# Designing a minibinder against a NIPSNAP domain-containing protein

The target was a NIPSNAP domain-containing protein from an Acidobacteriota bacterium.

Target sequence: MILAVIVLGMTAYAQMVMRPYHNGSVWNIAFIRMKPGMETAYLNYLTTDWKRAQEAAKQEGIILSYKVLSTESHGGNDWNVLLMTEYKDLATMEANETKADTLTQRVIGPDEKQRQGYRDRSEIREVVGDRLAREVILEPRKQ

Starting binder: MPVPFRSMGARPRALKADPEELARLRALYVERLRANGEEEEAEKVERMSDEEFVEVFEELYRSSF

The two are predicted to dock like this:
């Protein structure tokens, strides 16, 4: 009886220390509402300037990947697109800040052009919000 | 392609509630402008109001969206 209790206690303790999940990469997620009738215009932008910048950043090792998800609108803030960009971690994101600035200026243009583009696109979409998220991998950490 | 001067904590709206962080980000942006040879814009950013700088930062932070 005492040995069985000790073994069960040690097993439960091990399970508490070894979590069945771990943190993965960091995602920047923008919540976009494409304005009614403007969906093709916005998606065309995403396939050109946005994609070109994402691919350049991926080639330079600044980001790991990117995804665009669309969905039905849901009440309240009626967003229907997620722009998702994957970074290895926060430290890499911070360390690459100057490299990302230089790259964006080369691919898109000077800061004033980038800001004007953002404002001009208000005609075709609303930026509802943005959020950083951490991937949770539903497996124990490998080692 | 965001240009966050600090990782996840540098959201534009939160910066209005954190004047110390806002001042730090302004100084970093001015430094980058000067490193790029944009002295006139750097001086403009140094002189602008906190409210104007938050708008500039938001537009840059979200510029690809």
């Amino acid at each position: 009886m005492i040995l069985a209790v000790i073994v069960l206690g040690m097993t439960a303790y091990a399970q508490m220390v070894m979590r069945p999940y771990h943190n993965g990469s960091v995602w920047n997620i923008a919540f976009i509402r494409m304005k009614p009738g403007m969906e093709t215009a916005y998606l065309n932008y995403l396939t050109t300037d946005w994609k070109r910048a994402q691919e350049a950043a991926k080639q330079e090792g600044i980001i790991l990947s990117y995804k665009v998800l669309s969905t039905e609108s849901h009440g309240g803030n009626d967003w229907n697109v997620l722009l998702m960009t994957e970074y290895k971690d926060l430290a890499t994101m911070e360390a690459n800040e100057t490299k990302a600035d230089t790259l964006t200026q080369r691919v898109i243009g000077p800061d004033e052009k980038q800001r004007q583009g953002y404002r001009d696109r208000s005609e075709i979409r609303e930026v509802v919000g943005d959020r950083l998220a951490r991937e949770v991998i539903l497996e124990p950490r490998k080692q | 392609m965001p240009v966050p001067f600090r990782s996840m904590g540098a959201r534009p709206r939160a910066l209005k509630a954190d004047p110390e962080e806002l001042a730090r980000l302004r100084a970093l942006y001015v430094e980058r402008l000067r490193a790029n040879g944009e002295e006139e814009e750097a001086e403009k950013v140094e002189r602008m109001s906190d409210e104007e700088f938050v708008e500039v930062f938001e537009e840059l932070y979200r510029s690809s969206f």

All structures and binding outcomes here are computer predictions, not measurements.

## The binder's first loop and helix 4

The first variant combined R6Y, M8E, N36L and E59I, and the modelled interaction became far weaker, with no reliable pose. Of the replaced binder residues, only Glu59 had substantial contacts: it lay against target Tyr118 and formed salt bridges with Arg115 and Arg119. Isoleucine cannot pair with those charges, which may explain the loss.

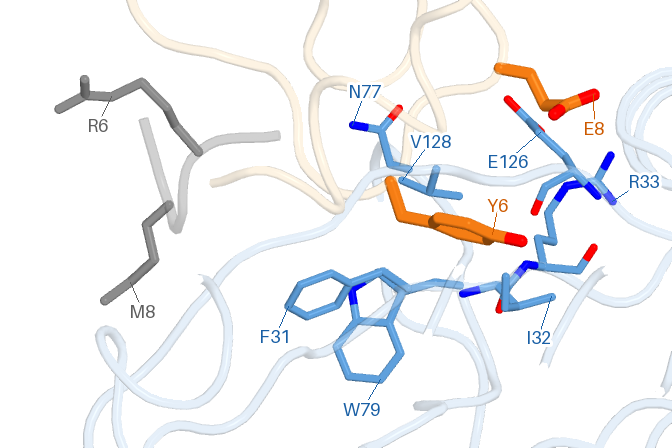
R6Y and M8E are overlaid on the earlier pose near target Phe31, Arg33 and Trp79, with old side chains gray, new ones orange and target residues blue. Only one of the repeated predictions is pictured each time, with dashes for its possible hydrogen bonds; the description keeps to bonds found in a majority of the models.

R6K, Y29D and L60V, also made on the starting design, gave a large predicted loss and no dependable pose. Binder Tyr29 had hydrogen-bonded to target Asp111, and Leu60 had rested against Asp111 and Arg115. Aspartate could repel Asp111, while valine might be too short to replace leucine.

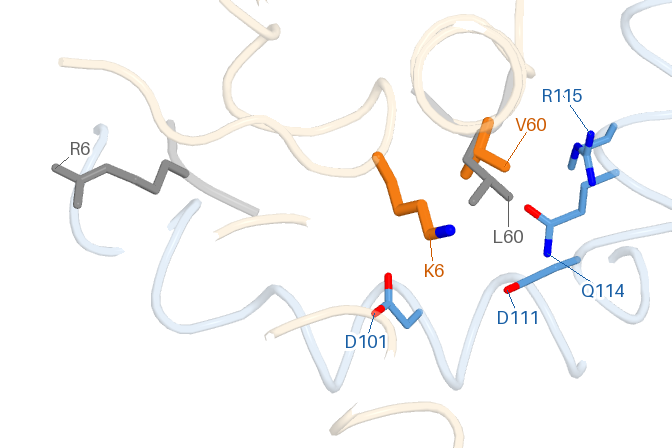
R6K and L60V are overlaid on the earlier pose, with target Asp101, Asp111, Gln114 and Arg115.

With S7R, E55Q and S63A, the design came out ahead in the prediction and became the running best. Binder Ala63 gave up serine's hydrogen bond to target Gln114 but still packed there and kept a backbone hydrogen bond to Arg121. The hydroxyl thus seemed dispensable. Neither Arg7 nor Gln55 held a steady contact with the target, leaving the gain unexplained.

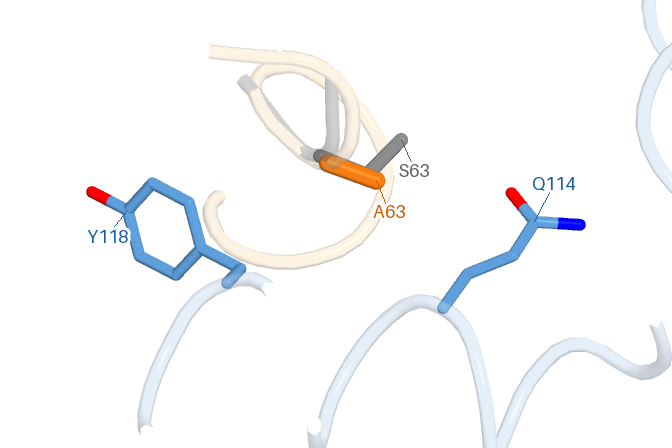
S63A is shown with target Gln114 and Tyr118.

V3A, E20A and F65A put the next variant far behind in the prediction, without a trustworthy pose. Binder Val3 and Glu20 had made no lasting contacts, whereas Phe65 had nestled against target Ala30, Leu83 and Val127. Removing that hydrophobic packing may have mattered in this setting, though F65A was not tested alone.

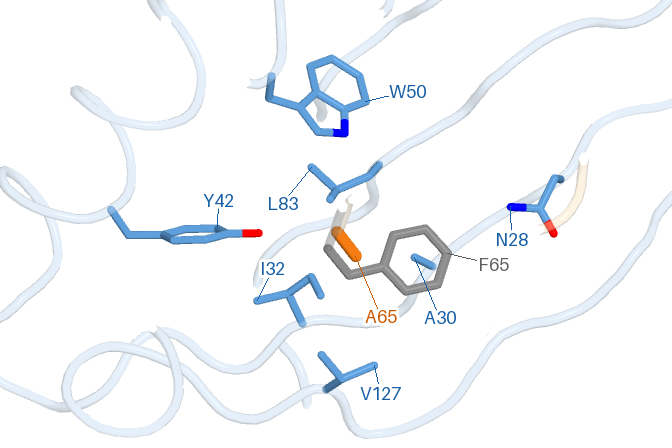
F65A is shown with target Ala30, Ile32, Leu83 and Val127.

A large predicted loss followed R6F, E58W and E59F, and the binder found no clear placement. Binder Glu58 had only grazed target Tyr118, but replacing Glu59 again removed the partner of Arg115 and Arg119. Two bulky rings might also have crowded this face of helix 4.

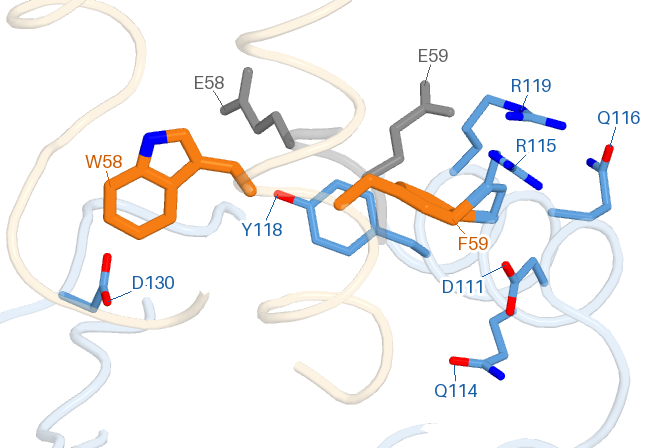
E59F and E58W are shown with target Arg115, Tyr118 and Arg119.

M8R, E59D and L60V made the modelled interaction much weaker, leaving the pose uncertain. Binder Met8 had packed against target Leu90 and Leu132, a greasy surface ill suited to a charge. Asp59 and Val60 kept the chemistry of their predecessors but were each a carbon shorter, so reach toward target Arg115 may also have mattered.

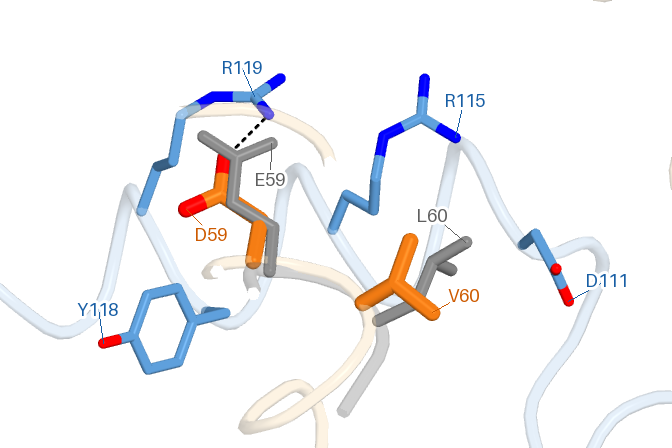
E59D and L60V are shown with target Asp111, Arg115, Tyr118 and Arg119.

## The binder's C-terminal end and the target's strands

N36E, R62Y and F65A produced a predicted gain and were carried forward. Binder Arg62 had formed a salt bridge with target Asp130. Tyr62 instead hydrogen-bonded to that residue's side chain and backbone, and its ring lay across Tyr118, Val127 and Gly129. Ala65 lost the phenyl ring's packing but kept backbone hydrogen bonds to target Arg121 and Arg125, while Glu36 made no steady contact.

The pose also shifted, letting binder Arg13 bond to the backbone of target Val127 and Val128, and binder Glu58 to Tyr118. Phe65 was therefore not essential, perhaps because these new contacts compensated.

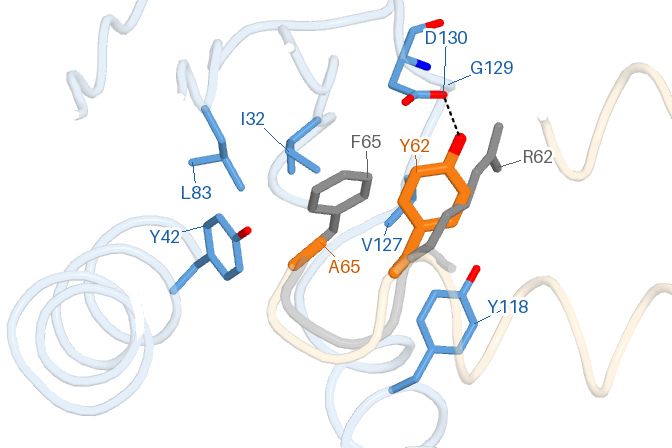
F65A and R62Y are shown with target Leu83, Tyr118, Val127, Gly129 and Asp130.

The variant carrying P4L, F5H, L60I and S64M came out behind in the prediction. Binder Met64 added packing against target Asp49, Trp50, Thr104 and Ile108, and Leu4 took over from Phe5 in bonding through its backbone to target Glu97. However, Ile60 touched only Arg115, where leucine had also reached Asp111 and Gln114, and binder Tyr29 lost its hydrogen bond to Asp111. These losses may have outweighed the added packing.

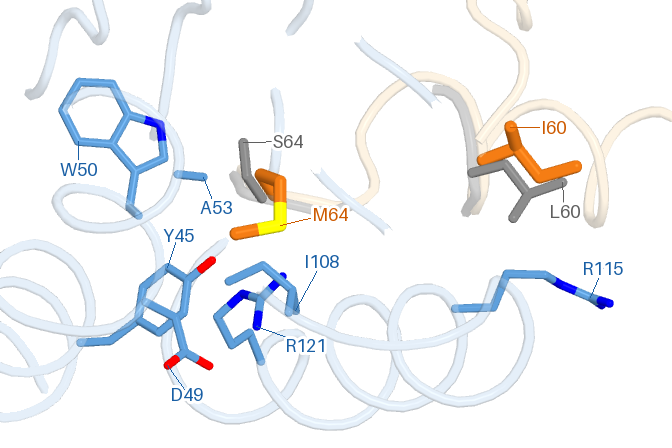
S64M and L60I are shown with target Tyr45, Trp50, Ile108 and Arg115.

F5Y, R7A and Y62R brought a large predicted loss, and no convincing pose emerged. Binder Phe5 and Arg7 had both contacted target Glu97, and Tyr62 had bonded twice to Asp130. Arginine had been tolerated at position 62 alongside Phe65, so the tyrosine may have mattered more once that ring was gone.

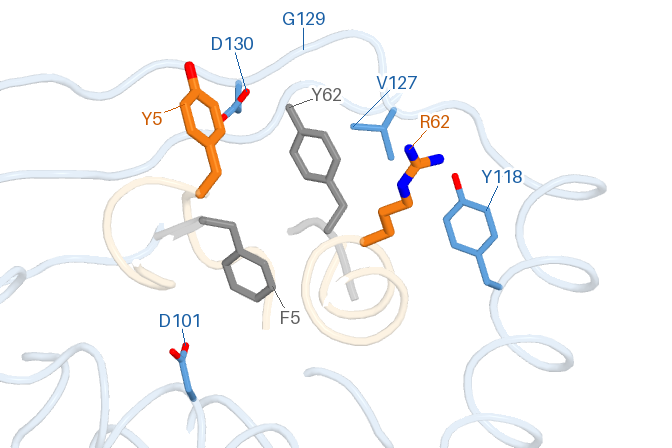
Y62R and F5Y are shown with target Asp101, Tyr118, Val127 and Asp130.

The modelled interaction weakened with F5W, R11N, E58D and L60F. Binder Asn11 replaced a salt bridge to target Asp130 with hydrogen bonds, the shorter Asp58 hardly reached Tyr118, and Phe60 missed Gln114. Position 5 lost its backbone bond to target Glu97. Near target Asp111, binder Tyr29 stopped hydrogen-bonding and Glu36 brought a like charge close, so the cost may have been spread widely.

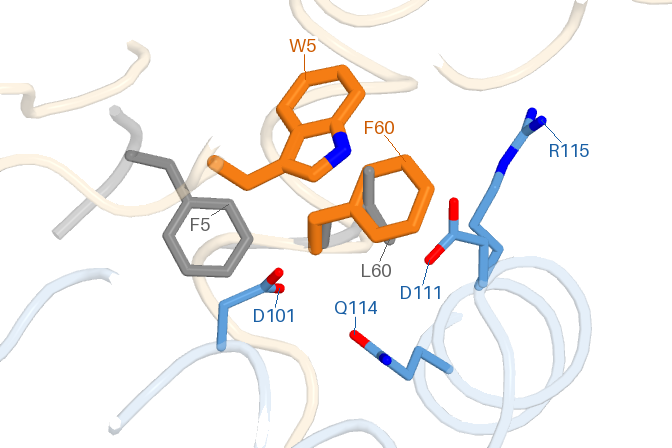
L60F and F5W are shown with target Asp101, Asp111, Gln114 and Arg115.

R11K, A17G, L22R and E58K strengthened the modelled interaction, giving a new running best. Binder Lys11 preserved the salt bridge to target Asp130, and Lys58 still packed against Tyr118, without glutamate's hydrogen bond. Gly17 and Arg22 made no regular contacts. The benefit may have been indirect: although binder Arg13 lost its bond to target Val127, Arg7 gained a salt bridge to Asp101 and Met8 settled against Met93 and Glu94.

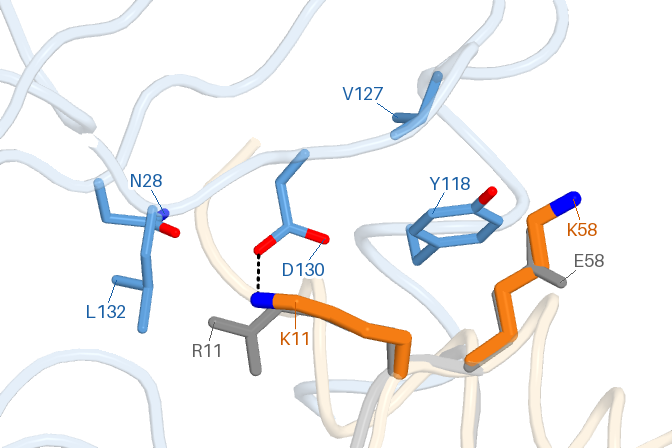
R11K and E58K are shown with target Tyr118, Val127, Asp130 and Leu132.

## Contacts along the target's helices

V3A, P4A and K16R left the prediction essentially unchanged and were not kept. Binder Ala3 took over the contact with target Thr98 from Pro4, and position 16 stayed clear of the target. The salt bridge from binder Arg7 to target Asp101 disappeared, suggesting that this pairing was not indispensable.

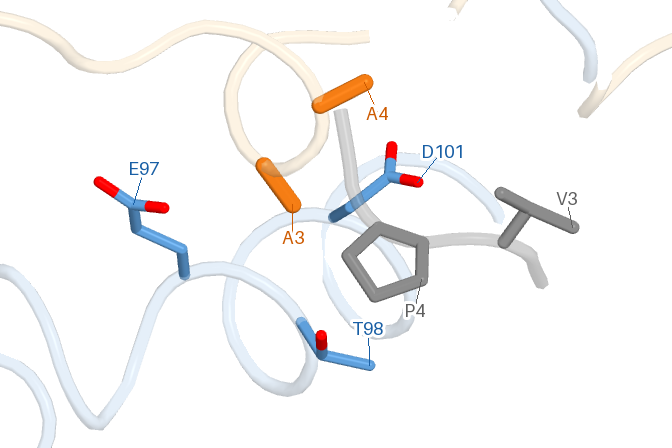
V3A and P4A are shown with the old binder overlaid on the new pose, beside target Glu97, Thr98 and Asp101.

With R7K, M8F and E59K, the design fell far behind in the prediction and had no settled pose. Binder Arg7 and Met8 had held the loop against target Met93, Glu94, Glu97 and Asp101, and the substitutions could have disturbed that fit. The more obvious conflict was Lys59, which would face target Arg115 and Arg119 with a charge of the same sign.

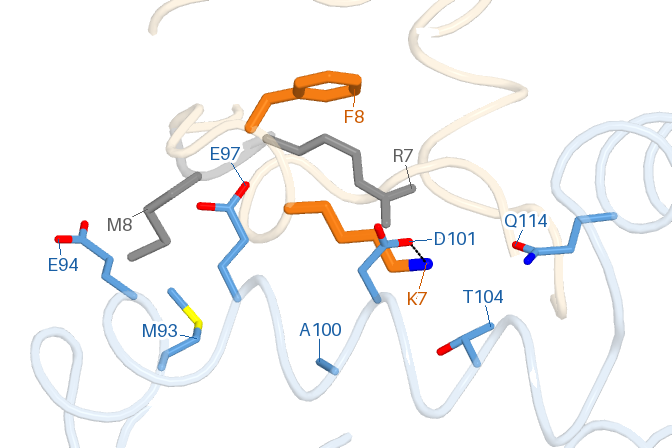
R7K and M8F are shown with target Met93, Glu94, Glu97 and Asp101.

R32H, E41Q and E59D caused a large predicted loss, again without a credible pose. All three altered salt bridges: binder Arg32 had paired with target Asp101 and Asp111, Glu41 with Arg115, and Glu59 with Arg115 and Arg119. A mostly uncharged histidine, a neutral amide and a shorter acid probably could not sustain that network.

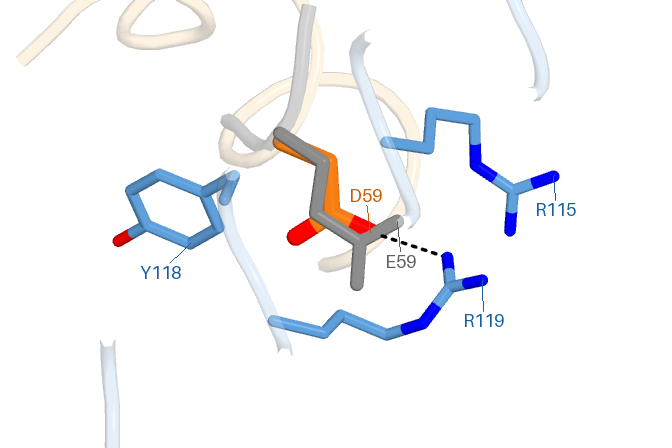
E59D is shown with target Arg115, Tyr118 and Arg119.

F5N, Y29E and E36S gave a weaker modelled interaction. Binder Ser36 removed a negative charge near target Asp111, but Glu29 introduced another where tyrosine had packed. Position 5 still only brushed target Asp101. The salt bridges from binder Arg7 to Asp101 and from binder Glu41 to Arg115 also broke, plausibly adding to the cost.

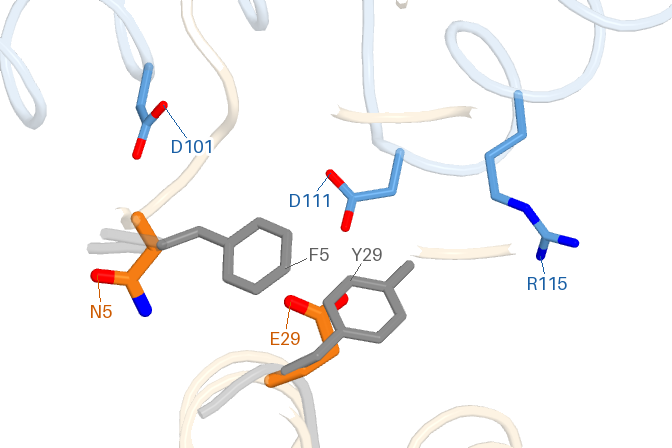
Y29E and F5N are shown with target Asp101, Asp111 and Arg115.

P2Q, R32K, V56M and A65D came out far behind in the prediction. Binder Lys32 reached target Asp111 but not Asp101, whereas arginine's broader charged group had spanned both. Met56 stayed against target Arg115, Gln2 bonded to Thr98, and Asp65 bonded to Trp50, though its charge lay against hydrophobic Leu83. The pose shifted: binder Arg6 gained contacts around target Asp111, while Arg7 let go of Glu97 and Asp101, and Met8 left Met93. The new bonds apparently did not make up for these changes.

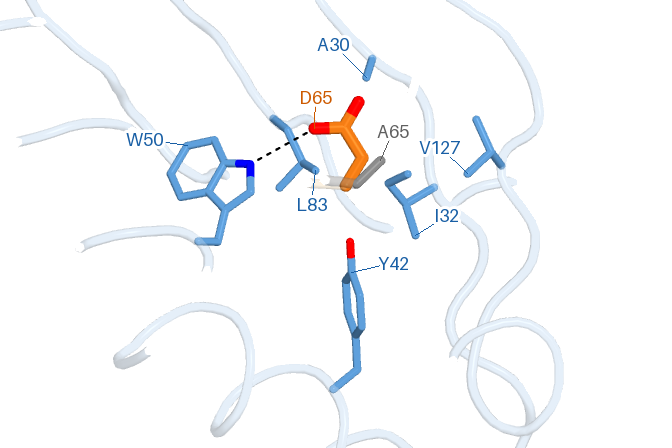
A65D is shown with target Tyr42, Trp50, Leu83 and Val127.

The modelled interaction was much weaker with P4L, R32Q and L60F. Neutral binder Gln32 lost both salt bridges, Leu4 left target Thr98, and Phe60 again missed Gln114. Binder Met1 and Arg6 picked up contacts with the target's aspartates, but Arg7 and Tyr29 lost theirs. The missing charge at position 32 was a plausible contributor.

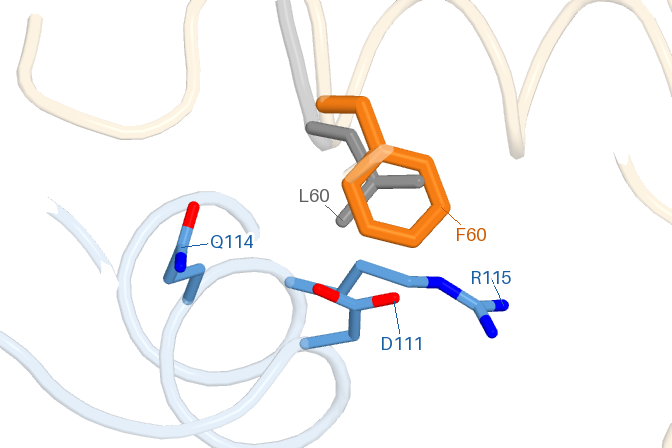
L60F is shown with target Asp111, Gln114 and Arg115.

R7H, K11N, R13W and Y62I led to a large predicted loss. Binder Ile62 packed against target Ala30 and Tyr118 but offered no hydroxyl to Asp130. Asn11 bonded only to the backbone of Asp130, and His7 lost the salt bridge to target Asp101. Binder Trp13 spread over target Val127 to Asp130, yet that coverage seemingly could not replace the polar pairings.

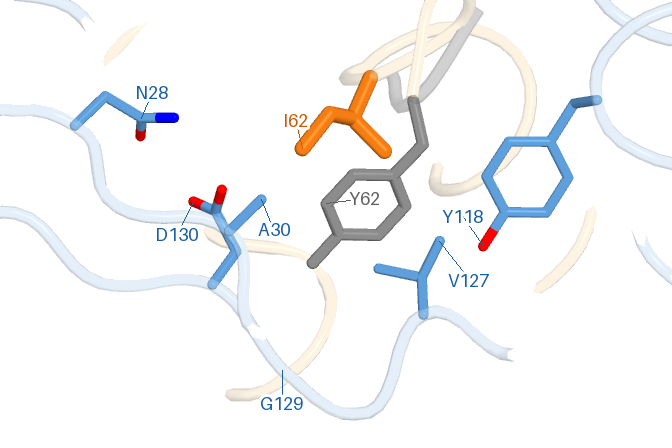
Y62I is shown with target Ala30, Tyr118, Val127 and Asp130.

## What the target wants

The best design overall carried S7R, R11K, A17G, L22R, N36E, E55Q, E58K, R62Y, S63A and F65A. It came out far ahead of the start in the prediction, with a confidently modelled interface.

Final binder: MPVPFRRMGAKPRALKGDPEERARLRALYVERLRAEGEEEEAEKVERMSDEEFVQVFKELYYASA

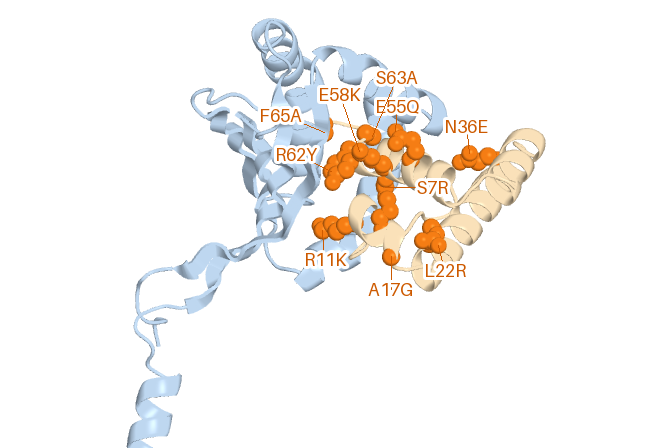
The whole final complex is shown with the target pale blue, the binder pale orange and side chains that differ from the start as orange spheres.

Because mutations always came in groups, each preference is an inference. The predictions favored complementary charges along the target's helices: binder Glu59 facing Arg115 and Arg119, Glu41 also beside Arg115, and Arg32 spanning Asp101 and Asp111. Every variant that replaced Glu59 or Arg32 fell far behind, even when the charge was conserved. Nearby, the predictions preferred binder Leu60 to valine, isoleucine or phenylalanine, and Tyr29 to an acid facing target Asp111.

At the target's strands, they favored binder Tyr62, which combined ring packing with hydrogen bonds to Asp130, supported by Tyr61 and a positive residue at position 11. Binder positions 63 to 65 bonded through their backbone to target Tyr45, Arg121 and Arg125, and small side chains sufficed there when Tyr62 was present. In the binder's first loop, Arg7 and Met8 were favored against the target helix running from Met93 to Asp101.

The predictions argued against shortening or neutralizing the central charged side chains, adding an acid at binder position 29 or 65, and trading established polar pairings for extra hydrophobic bulk.